The target surface in question was mostly helical, mixing nonpolar and charged side chains and running out into a loop at the end of the chain. It belonged to a MurR/RpiR family transcriptional regulator from Mesorhizobium, and the binder was a 68-residue minibinder with two helices. All structures and effects on binding described here were computed, and none was measured.

Target sequence: MKSLGLKDKPKSLHEIKTAIAKREVRLSPALEKVARQALERPEIVAFESAAEIANRCSVSTTALTRLARCFGFSTFREMKKVFQDNLRSGSARFATQAPKIVRSVQPG

Starting binder: QEEEEEEAIERLIMQIYELMDILRYVRRAKATAGGEDKEELEEFEKEIRKMLRIALKALRALEEKRRH

A model of the two together, with the target as the first chain:
């Protein structure tokens, strides 16, 4: 069975989560194990090696490549970058908020 | 207003812990990375450390206000 997954590769973790929830991608039981781990602990996908992730999920590193391709990525590394960017963006949003928090306490 | 100040402090502390956790992961990933991956993680680490400095300064400022 040939499944292409998403038309365009996701640019954010939110788009990946949405695709899974709306069943826009077809995942085998092995790939569902990895996807579940990725949704619960995105830092694992972002920072652990392909070998570590595969071992954690009891799948092959080839399964990780197949998961990435279900979402339209060429490689698992491309998918990892989306997870890293998600964590980076959250951290940057925090840095924008911290000075505002101090100013809100000093209005008077 | 005092409740808003305490909530702001709590949010800041939680965000500091989150940044520290992310920093720990980045440092571990950097230790085994090479080439361009390592350089990208080094830049990410610099960004996180800058954010931590900003957050710690903000926390100190709020704590000083609470004393007065």
């Amino acid at each position: 069975m040939k499944s292409l997954g998403l038309k365009d590769k996701p640019k954010s973790l939110h788009e990946i989560k949405t695709a899974i929830a709306k069943r826009e991608v077809r995942l085998s039981p092995a790939l569902e194990k990895v996807a579940r781990q990725a949704l619960e602990r995105p830092e694992i996908v972002a920072f652990e090696s392909a070998a570590e992730i595969a071992n954690r999920c009891s799948v092959s590193t080839t399964a990780l490549t197949r998961l990435a391709r279900c979402f339209g990525f060429s490689t698992f590394r491309e998918m990892k970058k989306v997870f890293q960017d998600n964590l980076r963006s959250g951290s940057a949003r925090f840095a924008t908020q911290a000075p505002k928090i101090v100013r809100s306490v000093q209005p008077g | 207003q005092e409740e808003e100040e305490e909530e702001a402090i709590e949010r800041l502390i939680m965000q500091i812990y989150e940044l520290m956790d992310i920093l720990r992961y980045v440092r571990r990933a950097k230790a085994t990375a090479g080439g361009e991956d390592k350089e990208e993680l080094e830049e990410f680490e610099k960004e996180i450390r800058k954010m931590l400095r900003i957050a710690l300064k903000a926390l100190r400022a709020l704590e000083e206000k609470r004393r007065h």

Each round made substitutions in the parent, the best binder up to that point, and was judged against it. The starting binder could not be placed reliably on the target, so its residues had no assignable contacts.

Round 1 made L19W in the binder's helix 1. Predicted affinity declined from the parent's. The placement stayed uncertain, so no contact could explain the cost of the bulky indole, and leucine was kept.

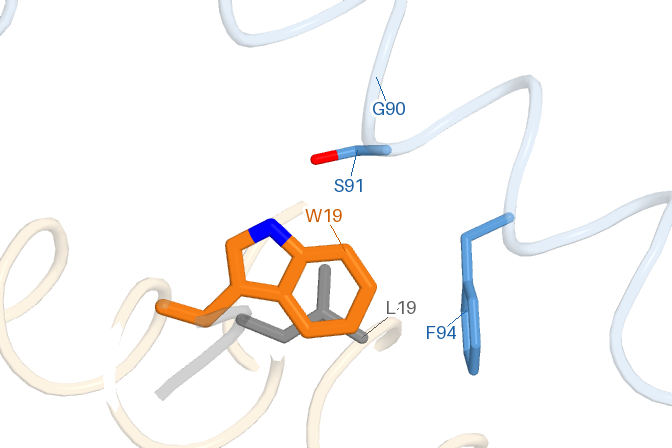
L19W near target G90, S91 and F94, with the old side chain gray, the new one orange and target residues blue. These views use one predicted model apiece and draw its polar contacts as dashes; the text goes by what most predictions agree on, which may be fewer bonds.

Round 2 made D37E, lengthening an acid in helix 2. The modelled binder gripped the target about as firmly as the parent. The charge was conserved and the position remained unsettled. D37 stayed.

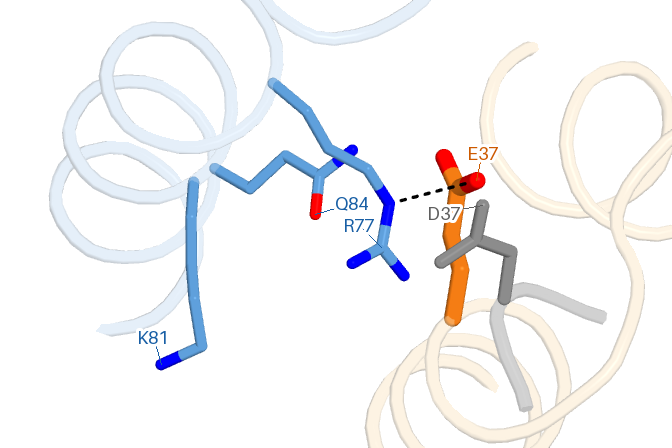
D37E with target R77, K81 and Q84.

Round 3 shortened another helix 2 acid with E40D. Binding was expected to stay about the same. Again no dependable complex emerged, and the parent was retained.

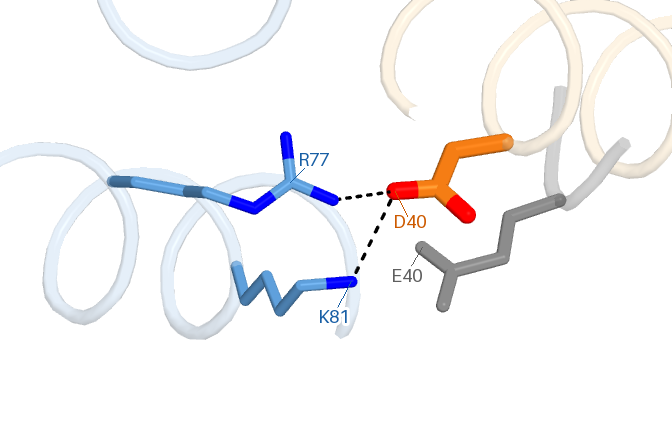
E40D with target R77 and K81.

Round 4 put an aromatic ring on each helix with A8Y+I54F. Predicted binding was weaker. Without a trustworthy structure, the loss could not be traced to either ring, and both were dropped.

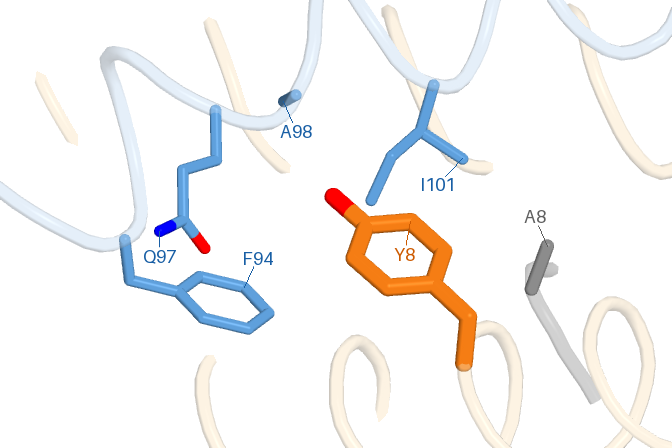
A8Y with target F94, Q97, A98 and I101.

Round 5 made E5D+R11K, two charge-preserving swaps in helix 1. The modelled interaction was undermined. Aspartate generally suits helices less well than glutamate, but the two effects were not separated and the binding mode remained unresolved.

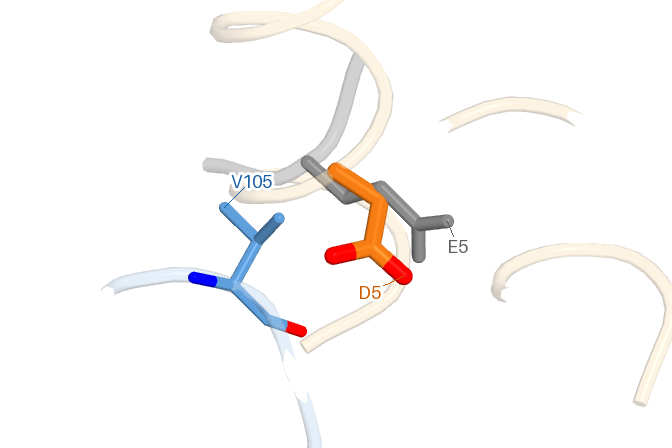
E5D beside target V105.

Round 6 combined Y25R in helix 1 with R67A near the end of helix 2. The pair underperformed the parent in the prediction. No credible contacts showed which change mattered, and neither was kept.

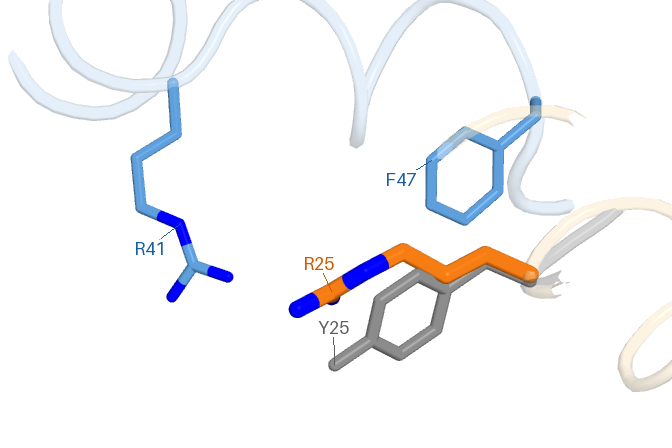
Y25R with target R41 and F47, the old binder superimposed on the new pose.

Round 7 added a hydroxyl to a helix 2 ring with F44Y. Computed affinity fell. A hydroxyl is costly to bury without a partner, though the uncertain model could not show whether that happened here.

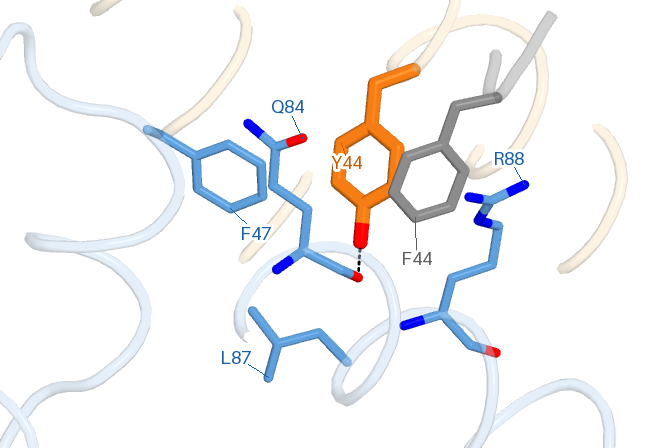
F44Y with target F47, Q84, L87 and R88.

Round 8 enlarged a small helix 2 residue with A61L. The result was predicted to hold the target less firmly. The added nonpolar bulk brought no defined docking position, and alanine stayed.

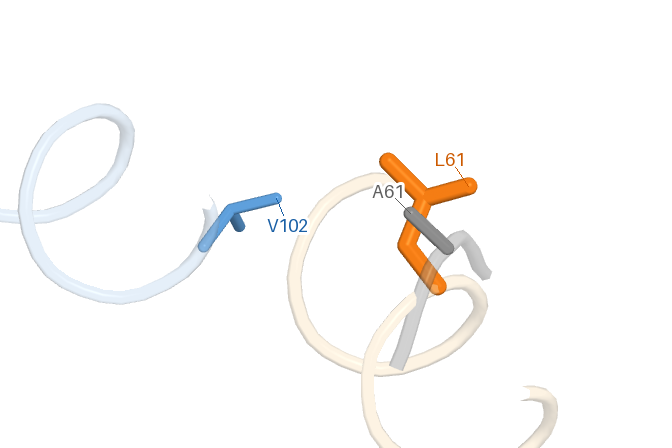
A61L beside target V102.

Round 9 reversed a helix 2 charge with D37R. Binding was expected to weaken. Since glutamate had been tolerated, the position seemed to prefer an acid, although there were still no reliable contacts to support that inference.

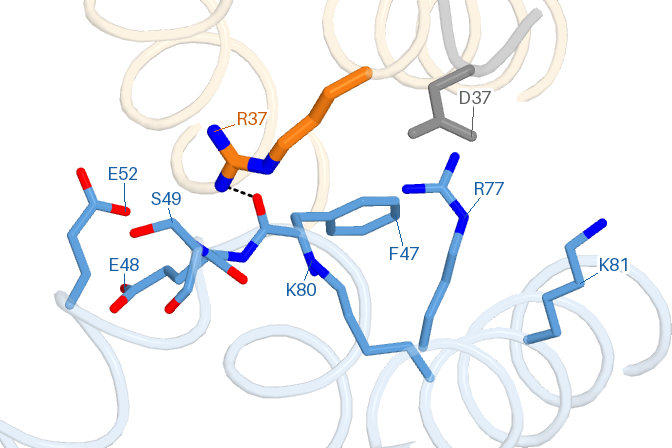
D37R with nearby target residues, including E52, R77, K80 and K81.

Round 10 made A58Q, placing a longer, polar side chain in helix 2. Modelled binding was weaker. The complex remained too uncertain to supply a reason, and the starting binder continued as the parent.

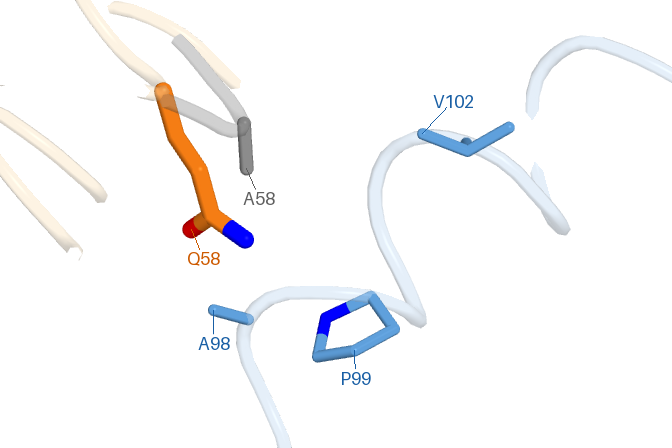
A58Q with target A98, P99 and V102.

Round 11 made Q15M+L62M, one substitution on each helix, at positions with no known partners. The predicted interaction was strengthened, and the binder now took up a well-defined position. Binder M15 lay against target F94, Q97, A98 and I101, while binder M62 met target V102 and V105. Flexible, nonpolar methionines plausibly suited this largely hydrophobic stretch, though their individual shares were unknown. Both were carried forward.

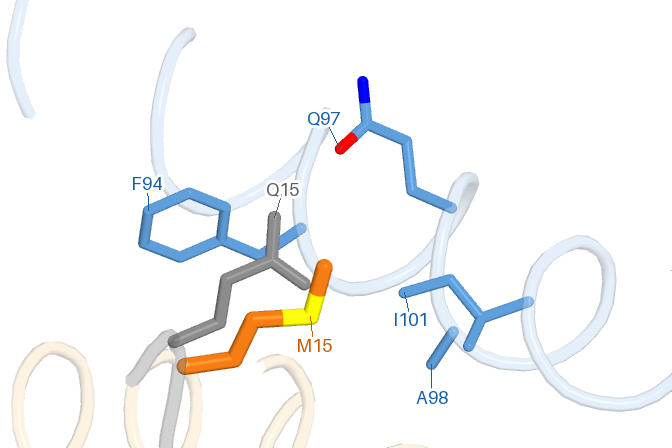
Q15M with target F94, Q97, A98 and I101.

Round 12 made L12M+R28I in helix 1. Binder L12 had rested on target A98 and I101, and binder R28 had formed a salt bridge with target E52. The variant fell far short of the parent in the prediction and could no longer be placed reliably. Isoleucine could not replace the ion pair, and methionine may have fitted less snugly than leucine, so either might have been responsible. Both were discarded.

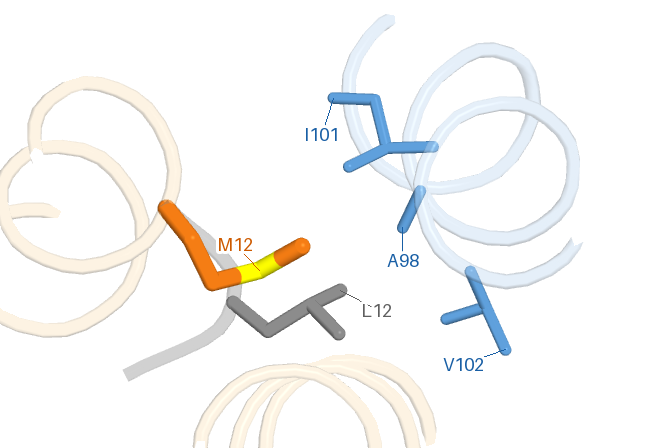
L12M with target A98, I101 and V102.

Round 13 made A55V in helix 2, where the alanine had only grazed target A98. Predicted affinity improved greatly. Binder V55 packed against both F94 and A98 of the target, suggesting that two extra methyl groups had filled a gap on the hydrophobic stretch. Elsewhere, binder L41 gained contact with target F47, binder L12 lost target I101, and binder D21 came near the like-charged target E43. This single substitution evidently outweighed those drawbacks and entered the parent.

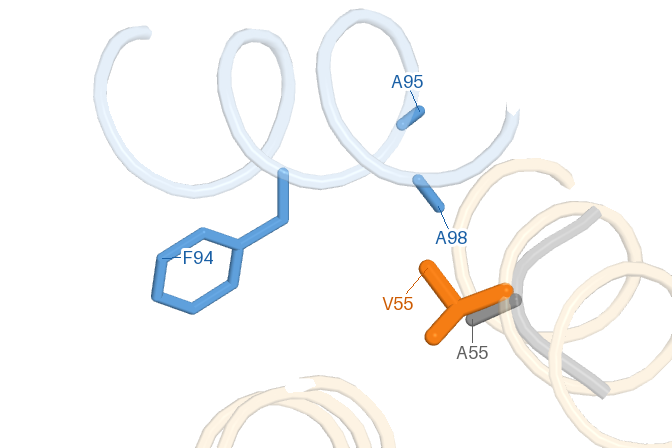
A55V with target F94, A95 and A98.

Round 14 made Y25R+K65M. Binder Y25 had hydrogen-bonded to target R41 and lain against target E43 and F47, while binder K65 had hydrogen-bonded to the backbone of target V102. The new binder was predicted to grip more firmly than the parent. Its R25 kept the packing on E43 and F47 and added a salt bridge to target E48, despite sitting near the positive R41. Binder M65 settled against target Q106, and binder I22 gained contact with target F47.

The ion pair and added packing may have repaid the two lost hydrogen bonds. Y25R had been part of a losing pair in round 6, with a different partner and parent, so its own effect remained unknown. Both substitutions were carried forward.

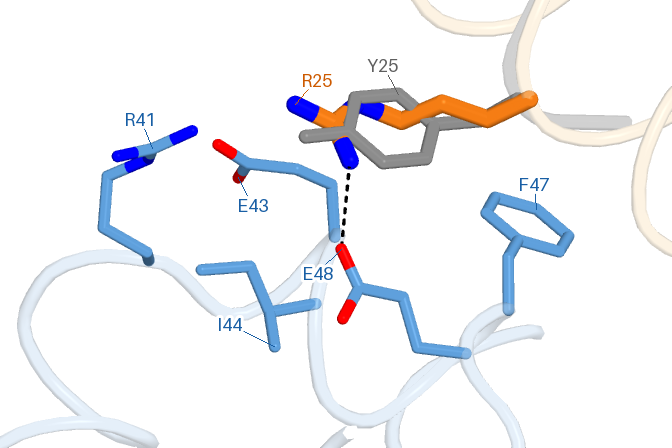
Y25R with target R41, E43, I44, F47 and E48.

Round 15 made E4A+I22L in helix 1. Binder E4 had just brushed target V105, and binder I22 had leaned on target F47. Binding was expected to weaken sharply. A4 still only brushed V105, and L22 reached target L87 as well as F47. However, the bridge from binder R25 to target E48 disappeared, as did the contact between binder F44 and target Q84. Leucine's different branching may have shifted the fit around F47, though E4A could also have contributed. The parent stood.

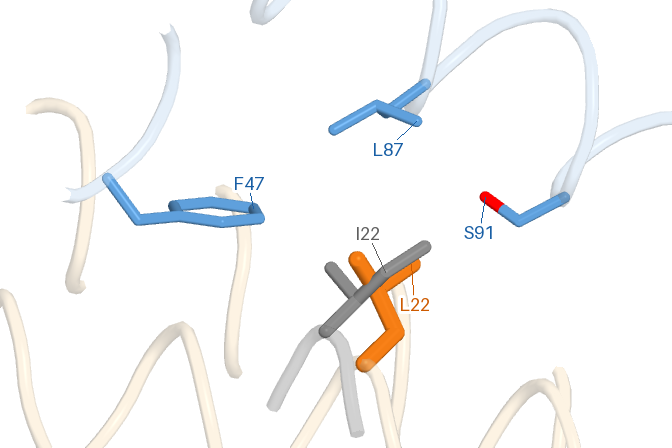
I22L with target F47, L87 and S91.

Round 16 made I22L+A61E. Binder I22 had packed against target F47, and binder A61 had made only glancing contact with target V102. Modelled binding was weaker. The new residues kept those same partners, and binder Q1 gained a hydrogen bond to the backbone of target V105. The same two contacts as in round 15 were lost, along with that between binder L41 and target F47. The repetition cast suspicion on I22L, although it was never tested alone. Neither change was kept.

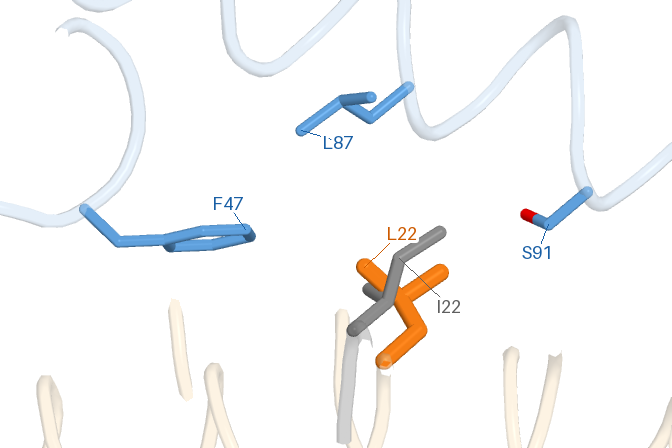
I22L, from the pairing with A61E, beside target F47, L87 and S91.

Round 17 made V26L+A58F. Binder V26, in helix 1, had touched target F47, and binder A58, in helix 2, had touched target A98. The computed interaction was severely undermined. L26 retained F47, F58 spread over target A98, P99 and V102, and binder E36 paired with target R77. Yet binder I54 lost target P99, binder V55 lost target A98, and the R25 bridge to target E48 broke. The large ring may have propped helix 2 away from the surface, which would fit the earlier decline with glutamine there, but V26L shared the suspicion. Both were dropped.

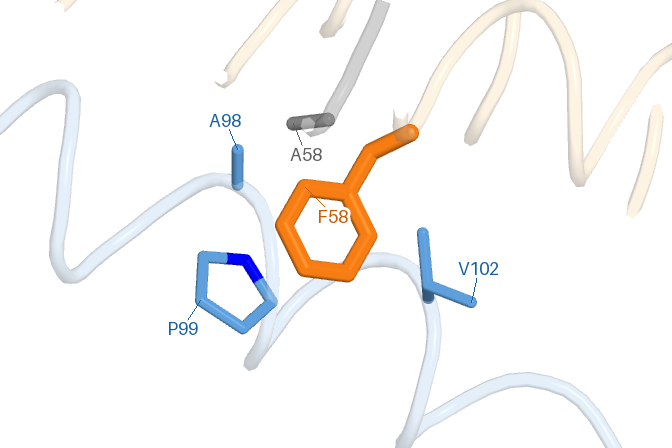
A58F with target A98, P99 and V102.

Round 18 made M51D in helix 2, where the methionine had covered target S91, A92 and A95. The variant greatly underperformed the parent in the prediction. Binder D51 gave up that packing for a salt bridge with target R88. Binder E40 and E47 gained packing on target R77 and R88 respectively, but E47 also approached the like-charged target D85. Binder R25 lost target E43 and E48, and binder D37 lost its bridge to target R77. A short, charged side chain was apparently a poor exchange for a long, nonpolar one lying over small residues. Methionine stayed.

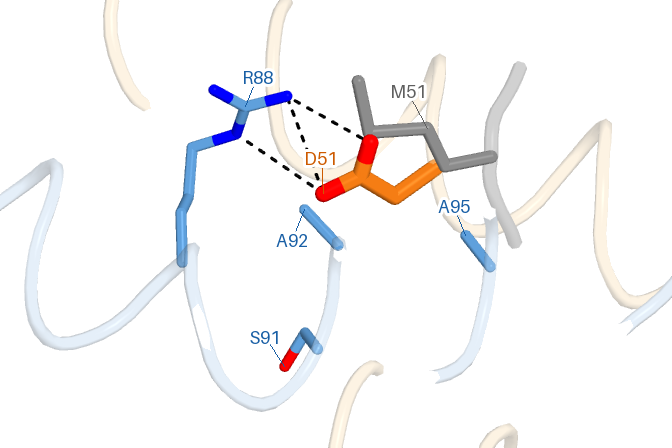
M51D with target R88, S91, A92 and A95.

The best design overall came from round 14 and carried Q15M+Y25R+A55V+L62M+K65M. It had a confidently modelled interface and was predicted to bind far better than the start.

Final binder: QEEEEEEAIERLIMMIYELMDILRRVRRAKATAGGEDKEELEEFEKEIRKMLRIVLKALRAMEEMRRH

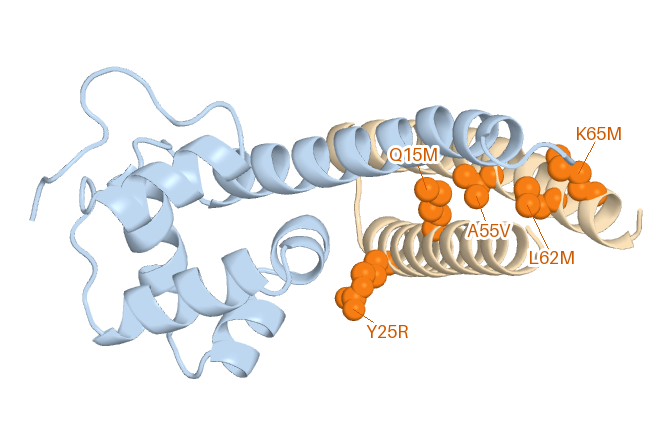
The final complex, with the target pale blue, the binder pale orange and side chains that differ from the start as orange spheres.

Taken together, the predictions favored nonpolar cover along the target from S91 to Q106, supplied by binder L12, M15, L19, M51, I54, V55, A58, M62 and M65. The clearest single-substitution evidence was for valine over alanine at binder position 55, against target F94 and A98, and for methionine over aspartate at 51. A second patch centered on target F47, surrounded by binder I22, R25, V26, A29, L41 and F44, with the F44 ring also reaching target Q84, L87 and R88.

Around these patches, the models favored complementary charges: binder R25 and R28 opposite target E48 and E52, and the binder acids D37, E40 and E47 opposite target R77, K81 and R88. They disfavored charge reversal at binder position 37, an acid at 51, tryptophan at 19, tyrosine at 44 and the larger side chains tried at 58 and 61. Less certainly, they also argued against leucine at 22 and against replacing L12 and R28 together. New contacts did not ensure better predicted binding when established packing and salt bridges were lost in exchange.